Mutating a minibinder against an archaeal DUF488 protein

Let's begin with the surface that the binder covered. It belonged to a DUF488 domain-containing protein from unclassified Candidatus Bathyarchaeota, and it consisted mostly of loops, with aromatic rings and glycines set among charged side chains.

Here is the target: MALSHGCWWGRAVKSVVAFGYAGFKGVNELIEMLSRFKVGVLVDVRRFPKSKNPEFTRESLEAELPKHGIQYVYMGESLGGYRRGGYRKYMETESYREGVRRLADLAGETASRGKRLALMCLEKKTRYCHRRFIIQTLSEMGIEVTEIEE

And here is the starting minibinder, 94 residues long: MKLLDNLTEKEKEFVEFVKEVVKEQYPDAKILEIGKANPDTMPILIQVDEDLYFVFQFFKDPETGKPAIEGSKEFEDEKEAEKFLKDKVKELKQ

In silico complex, binder last:
């Protein structure tokens, strides 16, 4: 069981919240949820970081989240879906492994500040989103993931 | 293909856009089904390889007036992809 500084035993485990934004009516509802779960960093893993609701487009989130003390980080380049041969095959690449390593490191840095990292894509249901594979990898690395499908 | 015969101009725009999106990685990709949901969104089911399917969720970007992608869902099973498409169309018509 790995421990990080500032915590005792299993409570020092890196902790990630995973969700899709499709169920939210707007960015204010998203921010309320992120605050409730003590999120300090939102990681966007969409291959295509645009939305029919402009509030969820990358540029809007980059501008709005910091006003509420939440860092936005885009990792769709290494962790986004729509990959040659399918996502399972992509998971075997160095690009994926490096992306997950960066994600895990950021989760640890966020935990050292008493906050959680949130992993975001589009769909409410994990089974419809490539985040299901990222969650699997994080779990195999001993990182606790809380899935939100509200 | 009869699937593509009765498309509005906006629907044709989405179809052409998906061809550009998949062309480099999957030159032999085939559109299997088009979800006619509303004028501003259209999910499209595409077979990109023998056991690999995507449902793309397109929308008309209100800032540019042009197609953009909101999502891409990967499936290994065609019937599962078809069900997702049908469910998405119902959701978008509400």
């Amino acid at each position: 069981m790995a421990l990080s500084h500032g915590c005792w035993w299993g409570r020092a485990v890196k902790s990630v919240v995973a969700f899709g934004y499709a169920g939210f009516k707007g960015v204010n509802e998203l921010i309320e949820m992120l605050s409730r779960f003590k999120v300090g960093v939102l990681v966007d893993v969409r291959r295509f970081p645009k939305s029919k609701n402009p509030e969820f487009t990358r540029e809007s989130l980059e501008a709005e989240l910091p006003k509420h003390g939440i860092q936005y980080v885009y990792m769709g380049e290494s962790l986004g879906g729509y990959r040659r041969g399918g996502y399972r095959k992509y998971m075997e690449t160095e690009s994926y492994r490096e992306g997950v390593r960066r994600l895990a490191d950021l989760a640890g840095e966020t935990a050292s500040r008493g906050k959680r990292l949130a992993l975001m894509c589009l769909e409410k249901k994990t089974r419809y989103c490539h985040r299901r594979f990222i969650i699997q990898t994080l779990s195999e690395m001993g990182i606790e993931v809380t899935e939100i499908e509200e | 293909m009869k699937l593509l015969d009765n498309l509005t101009e906006k629907e044709k725009e989405f179809v052409e856009f998906v061809k550009e999106v998949v062309k480099e990685q999957y030159p032999d990709a085939k559109i299997l089904e088009i979800g006619k949901a509303n004028p501003d969104t259209m999910p499209i089911l595409i077979q990109v390889d023998e056991d690999l399917y995507f449902v793309f969720q397109f929308f008309k970007d209100p800032e540019t007036g042009k197609p953009a992608i909101e999502g891409s869902k990967e499936f290994e099973d065609e019937k599962e992809a078809e069900k997702f498409l049908k469910d998405k169309v119902k959701e978008l018509k509400q």

Every structure and every effect on binding came from a computational model and its assessment of the interface, not from measurement.

Picture three patches on the target: one running from R47 to K52, another from Y82 to Y87, and a third around E123 and Y128. Each design was made from, and compared with, the best one so far, which I'll call the parent.

The first design carried Y26->L, I69->T and E74->I. The binder's Y26 had rested on target Y82 and hydrogen-bonded to the backbone of R83 and G85. Its I69 had touched target F48, and its E74 had lain against target G86 and Y87, bonding to the latter's backbone. Together, the mutations were predicted to impair binding severely, and the binder could not be placed reliably. Leucine lacks tyrosine's hydroxyl, so lost hydrogen bonds may have contributed.

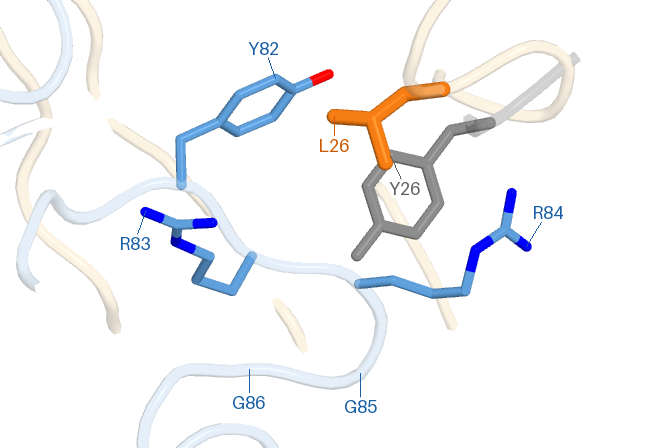
Y26->L beside target Y82 through G86, with the old side chain in gray, the new one in orange and target residues in blue. These views use one predicted model apiece and draw its polar contacts as dashes; the text follows the consensus of the predictions, so the two can differ.

Next came Q57->Y and I69->L. The glutamine had hydrogen-bonded to target E123, while the isoleucine had met target F48. This pair was predicted to diminish binding. The tyrosine kept the bond and leaned on target L122 and E123, and the leucine still reached F48. Elsewhere, binder Q25 gained a backbone hydrogen bond to target R84, but binder E70 lost its salt bridge to target K52, which perhaps outweighed the gains.

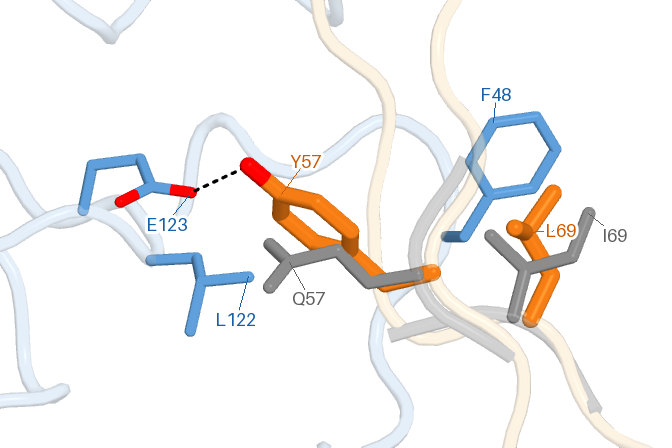
Q57->Y and I69->L with target F48, L122 and E123.

The third design combined Q25->R and S72->A. In the binder's first helix, Q25 had bonded to the backbone of target R84, while S72, on its fourth strand, had only grazed target F48 and Y82. The combination was predicted to improve binding, and it became the parent. The arginine lay along target Y82 and R84 and hydrogen-bonded to both, despite the positive charges of target R47 and R84 nearby. The alanine settled against Y82, although binder K73 left target Y128. Closer packing around Y82 was a plausible reason, with either mutation or both responsible.

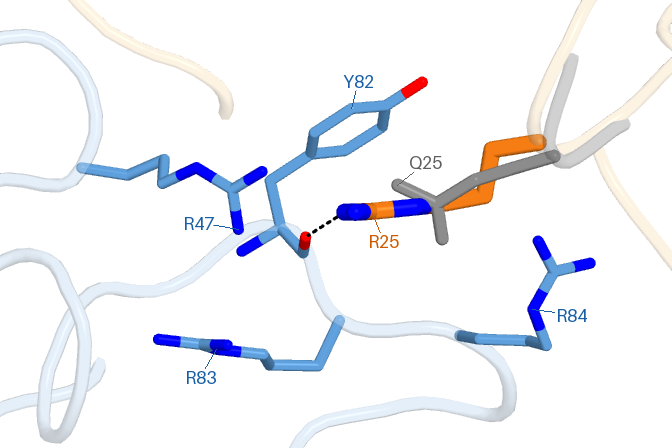
Q25->R among target R47, Y82, R83 and R84.

That parent then received F56->Q, E70->Q and F75->W. The two phenylalanines had contacted target Y82 and Y128, respectively. The glutamate had hydrogen-bonded to target Y21, S51 and the backbone of K52, and also touched L122. Binding was predicted to diminish sharply, and no dependable arrangement emerged. An amide could have disturbed the glutamate's network, but removing one ring and enlarging another might have mattered as much.

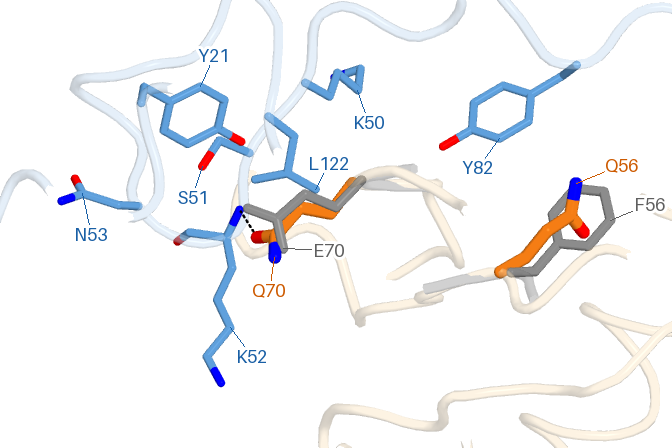
E70->Q and F56->Q with target Y21, S51, K52, Y82 and L122.

Now consider L4->E with A68->D. Binder L4, in a loop, had made no lasting contact, and A68 had just brushed target K50. These mutations were predicted to impair binding greatly. The binder sat differently, with its new aspartate skimming target R47 and R84 and its glutamate still making no steady contact. The added negative charges may have favored another placement or unsettled the binder's own fold.

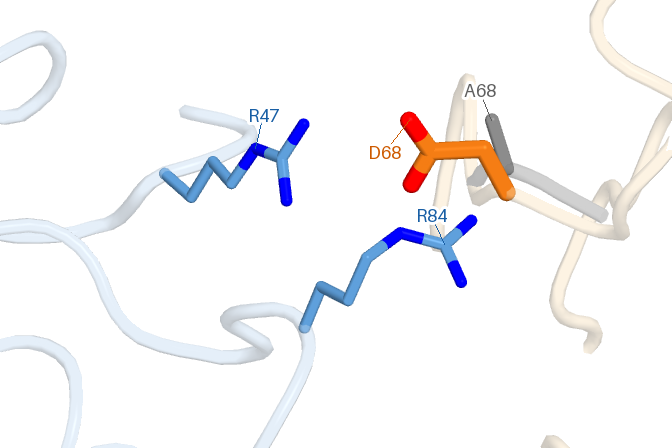
A68->D with target R47 and R84.

The sixth design paired V21->L with F54->K. Both sites faced target Y82, which the valine had scarcely reached and the phenylalanine had pressed against from the third strand. Here the prediction was for much diminished binding. The leucine remained marginal and the lysine still met Y82, but binder Y26 lost its hydrogen bond to the backbone of target G85. A flexible, charged chain probably supported this patch less well than a ring.

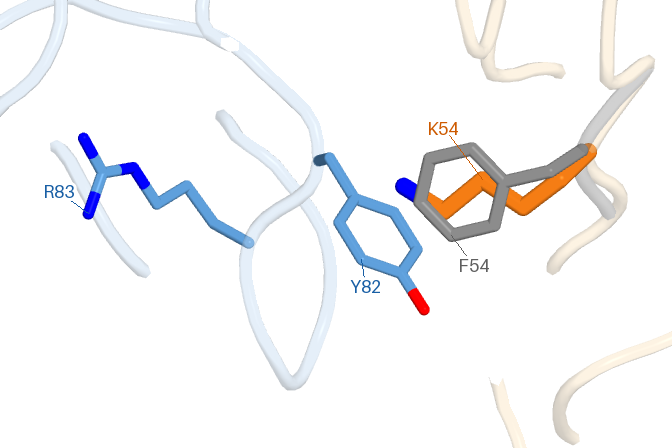
F54->K next to target Y82 and R83.

In the seventh, the mutations were F59->N and F75->I. Binder F59 had covered target K50, S51 and K52, and binder F75 had rested on target Y128. The pair was predicted to impair binding heavily, leaving no trustworthy model of the complex. Both replacements were smaller, so the likely cost was the loss of broad packing surfaces.

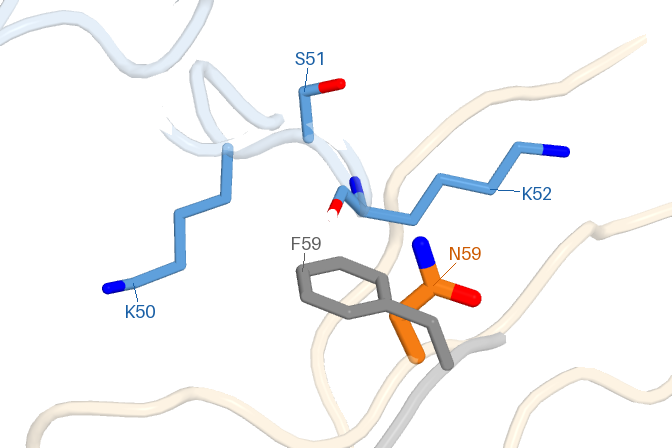
F59->N beside target K50, S51 and K52.

The eighth design changed three neighbors: V22->I, R25->L and Y26->F. The valine had lightly touched target Y82, while the arginine and tyrosine had packed there and bonded to that loop's backbone. The trio was predicted to diminish binding markedly. The binder shifted, leaving the isoleucine without a steady partner, the leucine on target F48 and the phenylalanine on Y82. Some contacts formed elsewhere, but binder Q57 and K73 both let go of target E123. Purely hydrophobic side chains cannot hydrogen-bond to a backbone, which may explain the slippage.

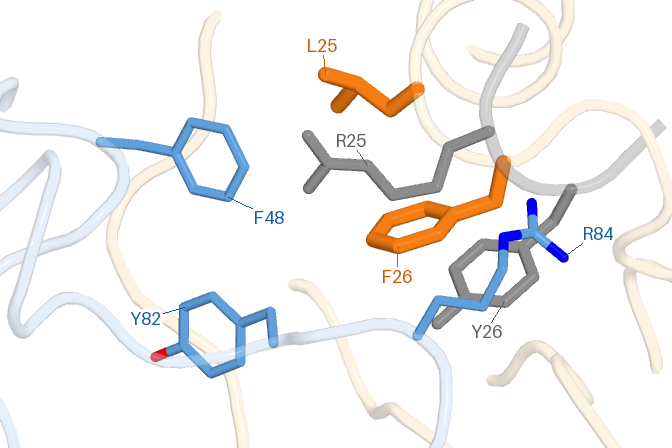
R25->L and Y26->F with target F48, Y82 and R84.

Then A68->D appeared again, this time with N38->S. The asparagine, in a binder loop, had no regular contact with the target, and the alanine had sat at the fringe of target K50. This combination was predicted to impair binding substantially. The aspartate now packed against K50 and the serine stayed clear, so the contacts did not explain the result. With both designs containing it faring badly, the aspartate was the natural suspect, though it was never tried alone.

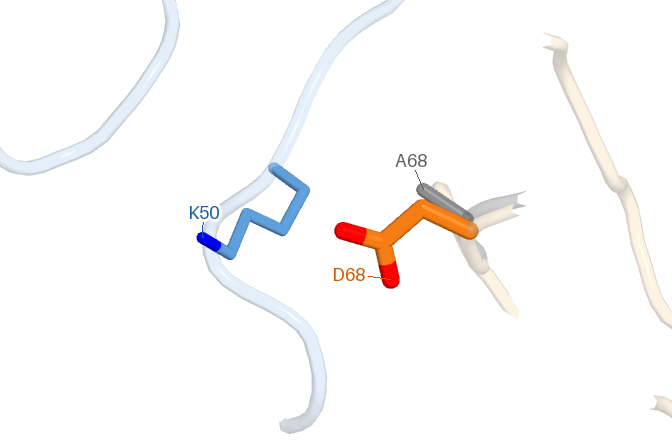
A68->D beside target K50.

The tenth design brought F56->P and F75->M, replacing rings that had met target Y82 and Y128. Predicted binding diminished steeply. Both new residues kept those partners, and binder K73 regained target Y128, but binder Y26 came off Y82 and binder Q57 lost its bond to target E123. Proline lacks the backbone hydrogen used in strand pairing, so it may have distorted the third strand.

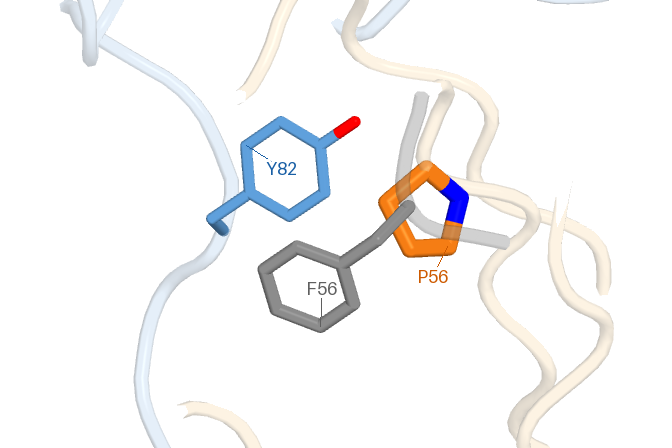
F56->P against target Y82.

What about R25->Q, L52->A and F54->K? The binder's arginine had engaged target Y82 and R84, its leucine had covered target G85 and G86, and its phenylalanine had adjoined Y82. They were predicted to impair binding drastically, and the binder found no convincing position. All three faced the same target loop, so their combined effect was probably to strip away its support.

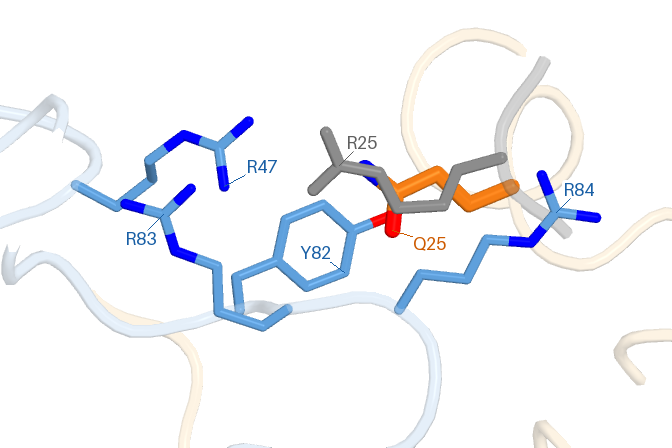
R25->Q with target R47, Y82, R83 and R84.

The twelfth design joined L52->A to F59->Y. The leucine had lain over target G85 and G86, and the phenylalanine across target K50 to K52. This pairing was predicted to diminish binding strongly, with a placement too uncertain to yield contacts. Glycines offer no side chain to meet a partner halfway, and alanine may have been too short to reach them.

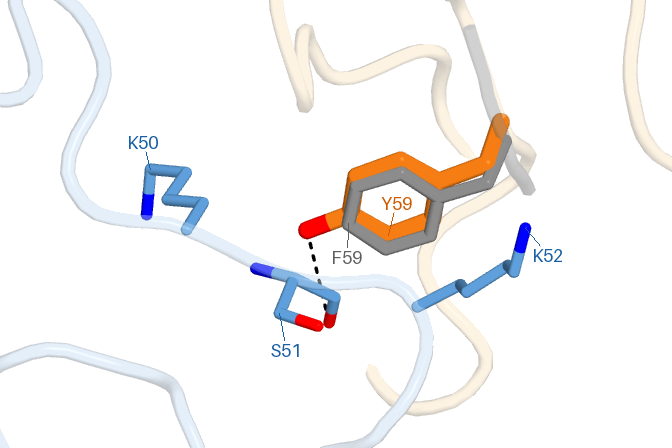
F59->Y alongside target K50, S51 and K52.

Then came V18->L, L52->F and K73->T. The valine had made no consistent target contact, and the leucine had covered those same glycines. The lysine had touched target L122 and E123, forming a salt bridge with the latter. This set was predicted to boost binding, and all three mutations passed into the new parent. Binder L18 stayed off the interface, and binder F52 lay on target G85 and G86. The threonine packed against target Y128 and hydrogen-bonded to its backbone, while binder A72 lost touch with target Y82. A flat ring over glycines and a new backbone bond were both plausible benefits, but neither was isolated.

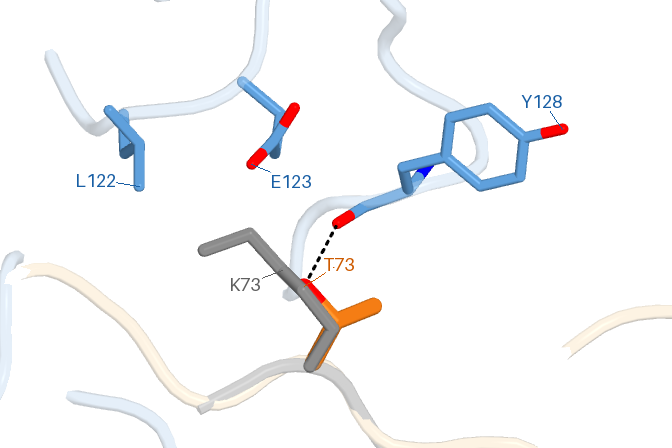
K73->T with target L122, E123 and Y128.

On that background came Q57->V, F59->Y and F84->Y. Binder Q57 had bonded to target E123, binder F59 had spanned target K50 to K52, and F84, in the binder's second helix, had contacted target E123 and Y128. The changes were predicted to impair binding. Binder Y59 added a hydrogen bond to the backbone of target S51, and binder Y84 added one to E123. However, the valine made no lasting contact, and binder D61 lost its salt bridge to target K50. Apparently the new bonds did not repay those losses.

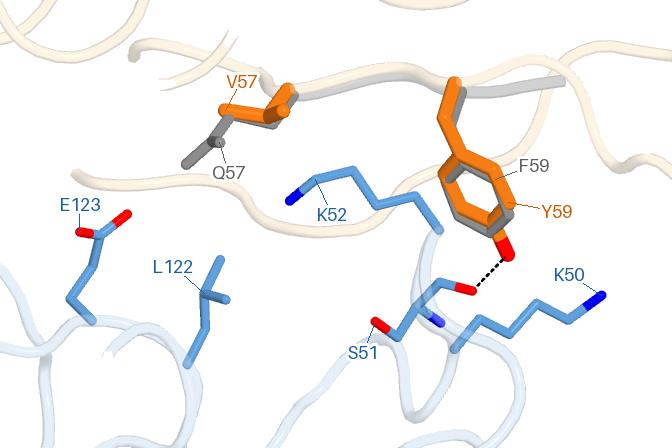
F59->Y and Q57->V with target K50, S51, K52, L122 and E123.

The fifteenth design carried F54->E, F59->L and E74->K. The rings had rested on target Y82 and on target K50 to K52, respectively, and the glutamate had met target G86 and Y87. These mutations were predicted to diminish binding greatly, and no reliable complex resulted. Losing two aromatic faces, or reversing a charge near the target's arginines, could have been responsible.

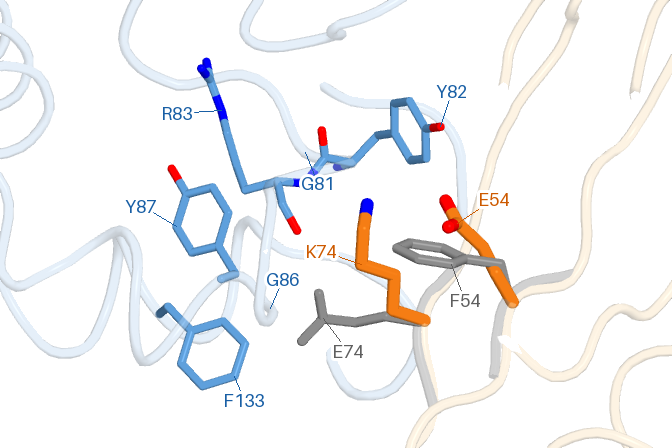
E74->K and F54->E with target Y82, R83, G86, Y87 and F133.

So the best design was the thirteenth, carrying V18->L, Q25->R, L52->F, S72->A and K73->T. Together they were predicted to improve binding greatly over the start, and the interface was modelled with confidence.

Here is its sequence: MKLLDNLTEKEKEFVEFLKEVVKERYPDAKILEIGKANPDTMPILIQVDEDFYFVFQFFKDPETGKPAIEGATEFEDEKEAEKFLKDKVKELKQ

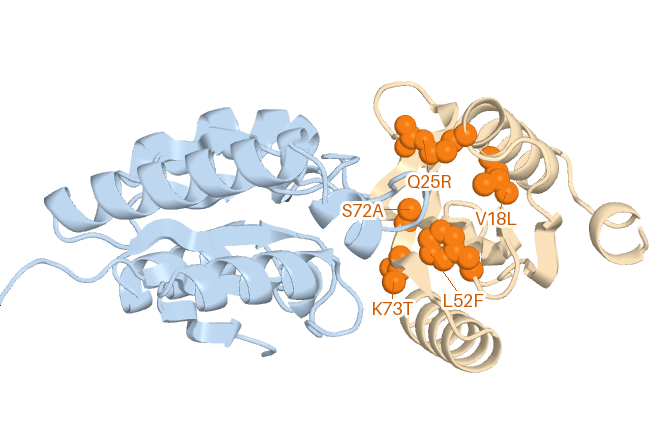
The whole final complex, with the target in pale blue, the binder in pale orange and side chains that differ from the start as orange spheres.

What, then, did this target want? Mutations always came in groups, so the preferences at single positions remained inferences. Around target Y82, the predictions favored aromatic rings at binder positions 26, 54 and 56, with the binder's R25 and Y26 hydrogen-bonding to the loop's backbone. Over target G85 and G86 they favored a large hydrophobic residue at binder position 52, with binder E74 holding the backbone of neighboring target Y87.

Along target F48 to K52, the favored binder kept I69 and F59 for packing, and acidic D61 and E70 for the two lysines, with E70 also bonding to target Y21 and S51. At target Y128 it offered the small, polar T73 and the rings of F75 and F84. Its Q57 and K88 paired with target E123, and its E80 with target R127.

The predictions argued against designs that traded interface rings for smaller or charged side chains, or that gave the binder alanine at 52, proline at 56 or aspartate at 68. They favored broad packing surfaces backed by hydrogen bonds to the target's loop backbones, with all three patches held at once.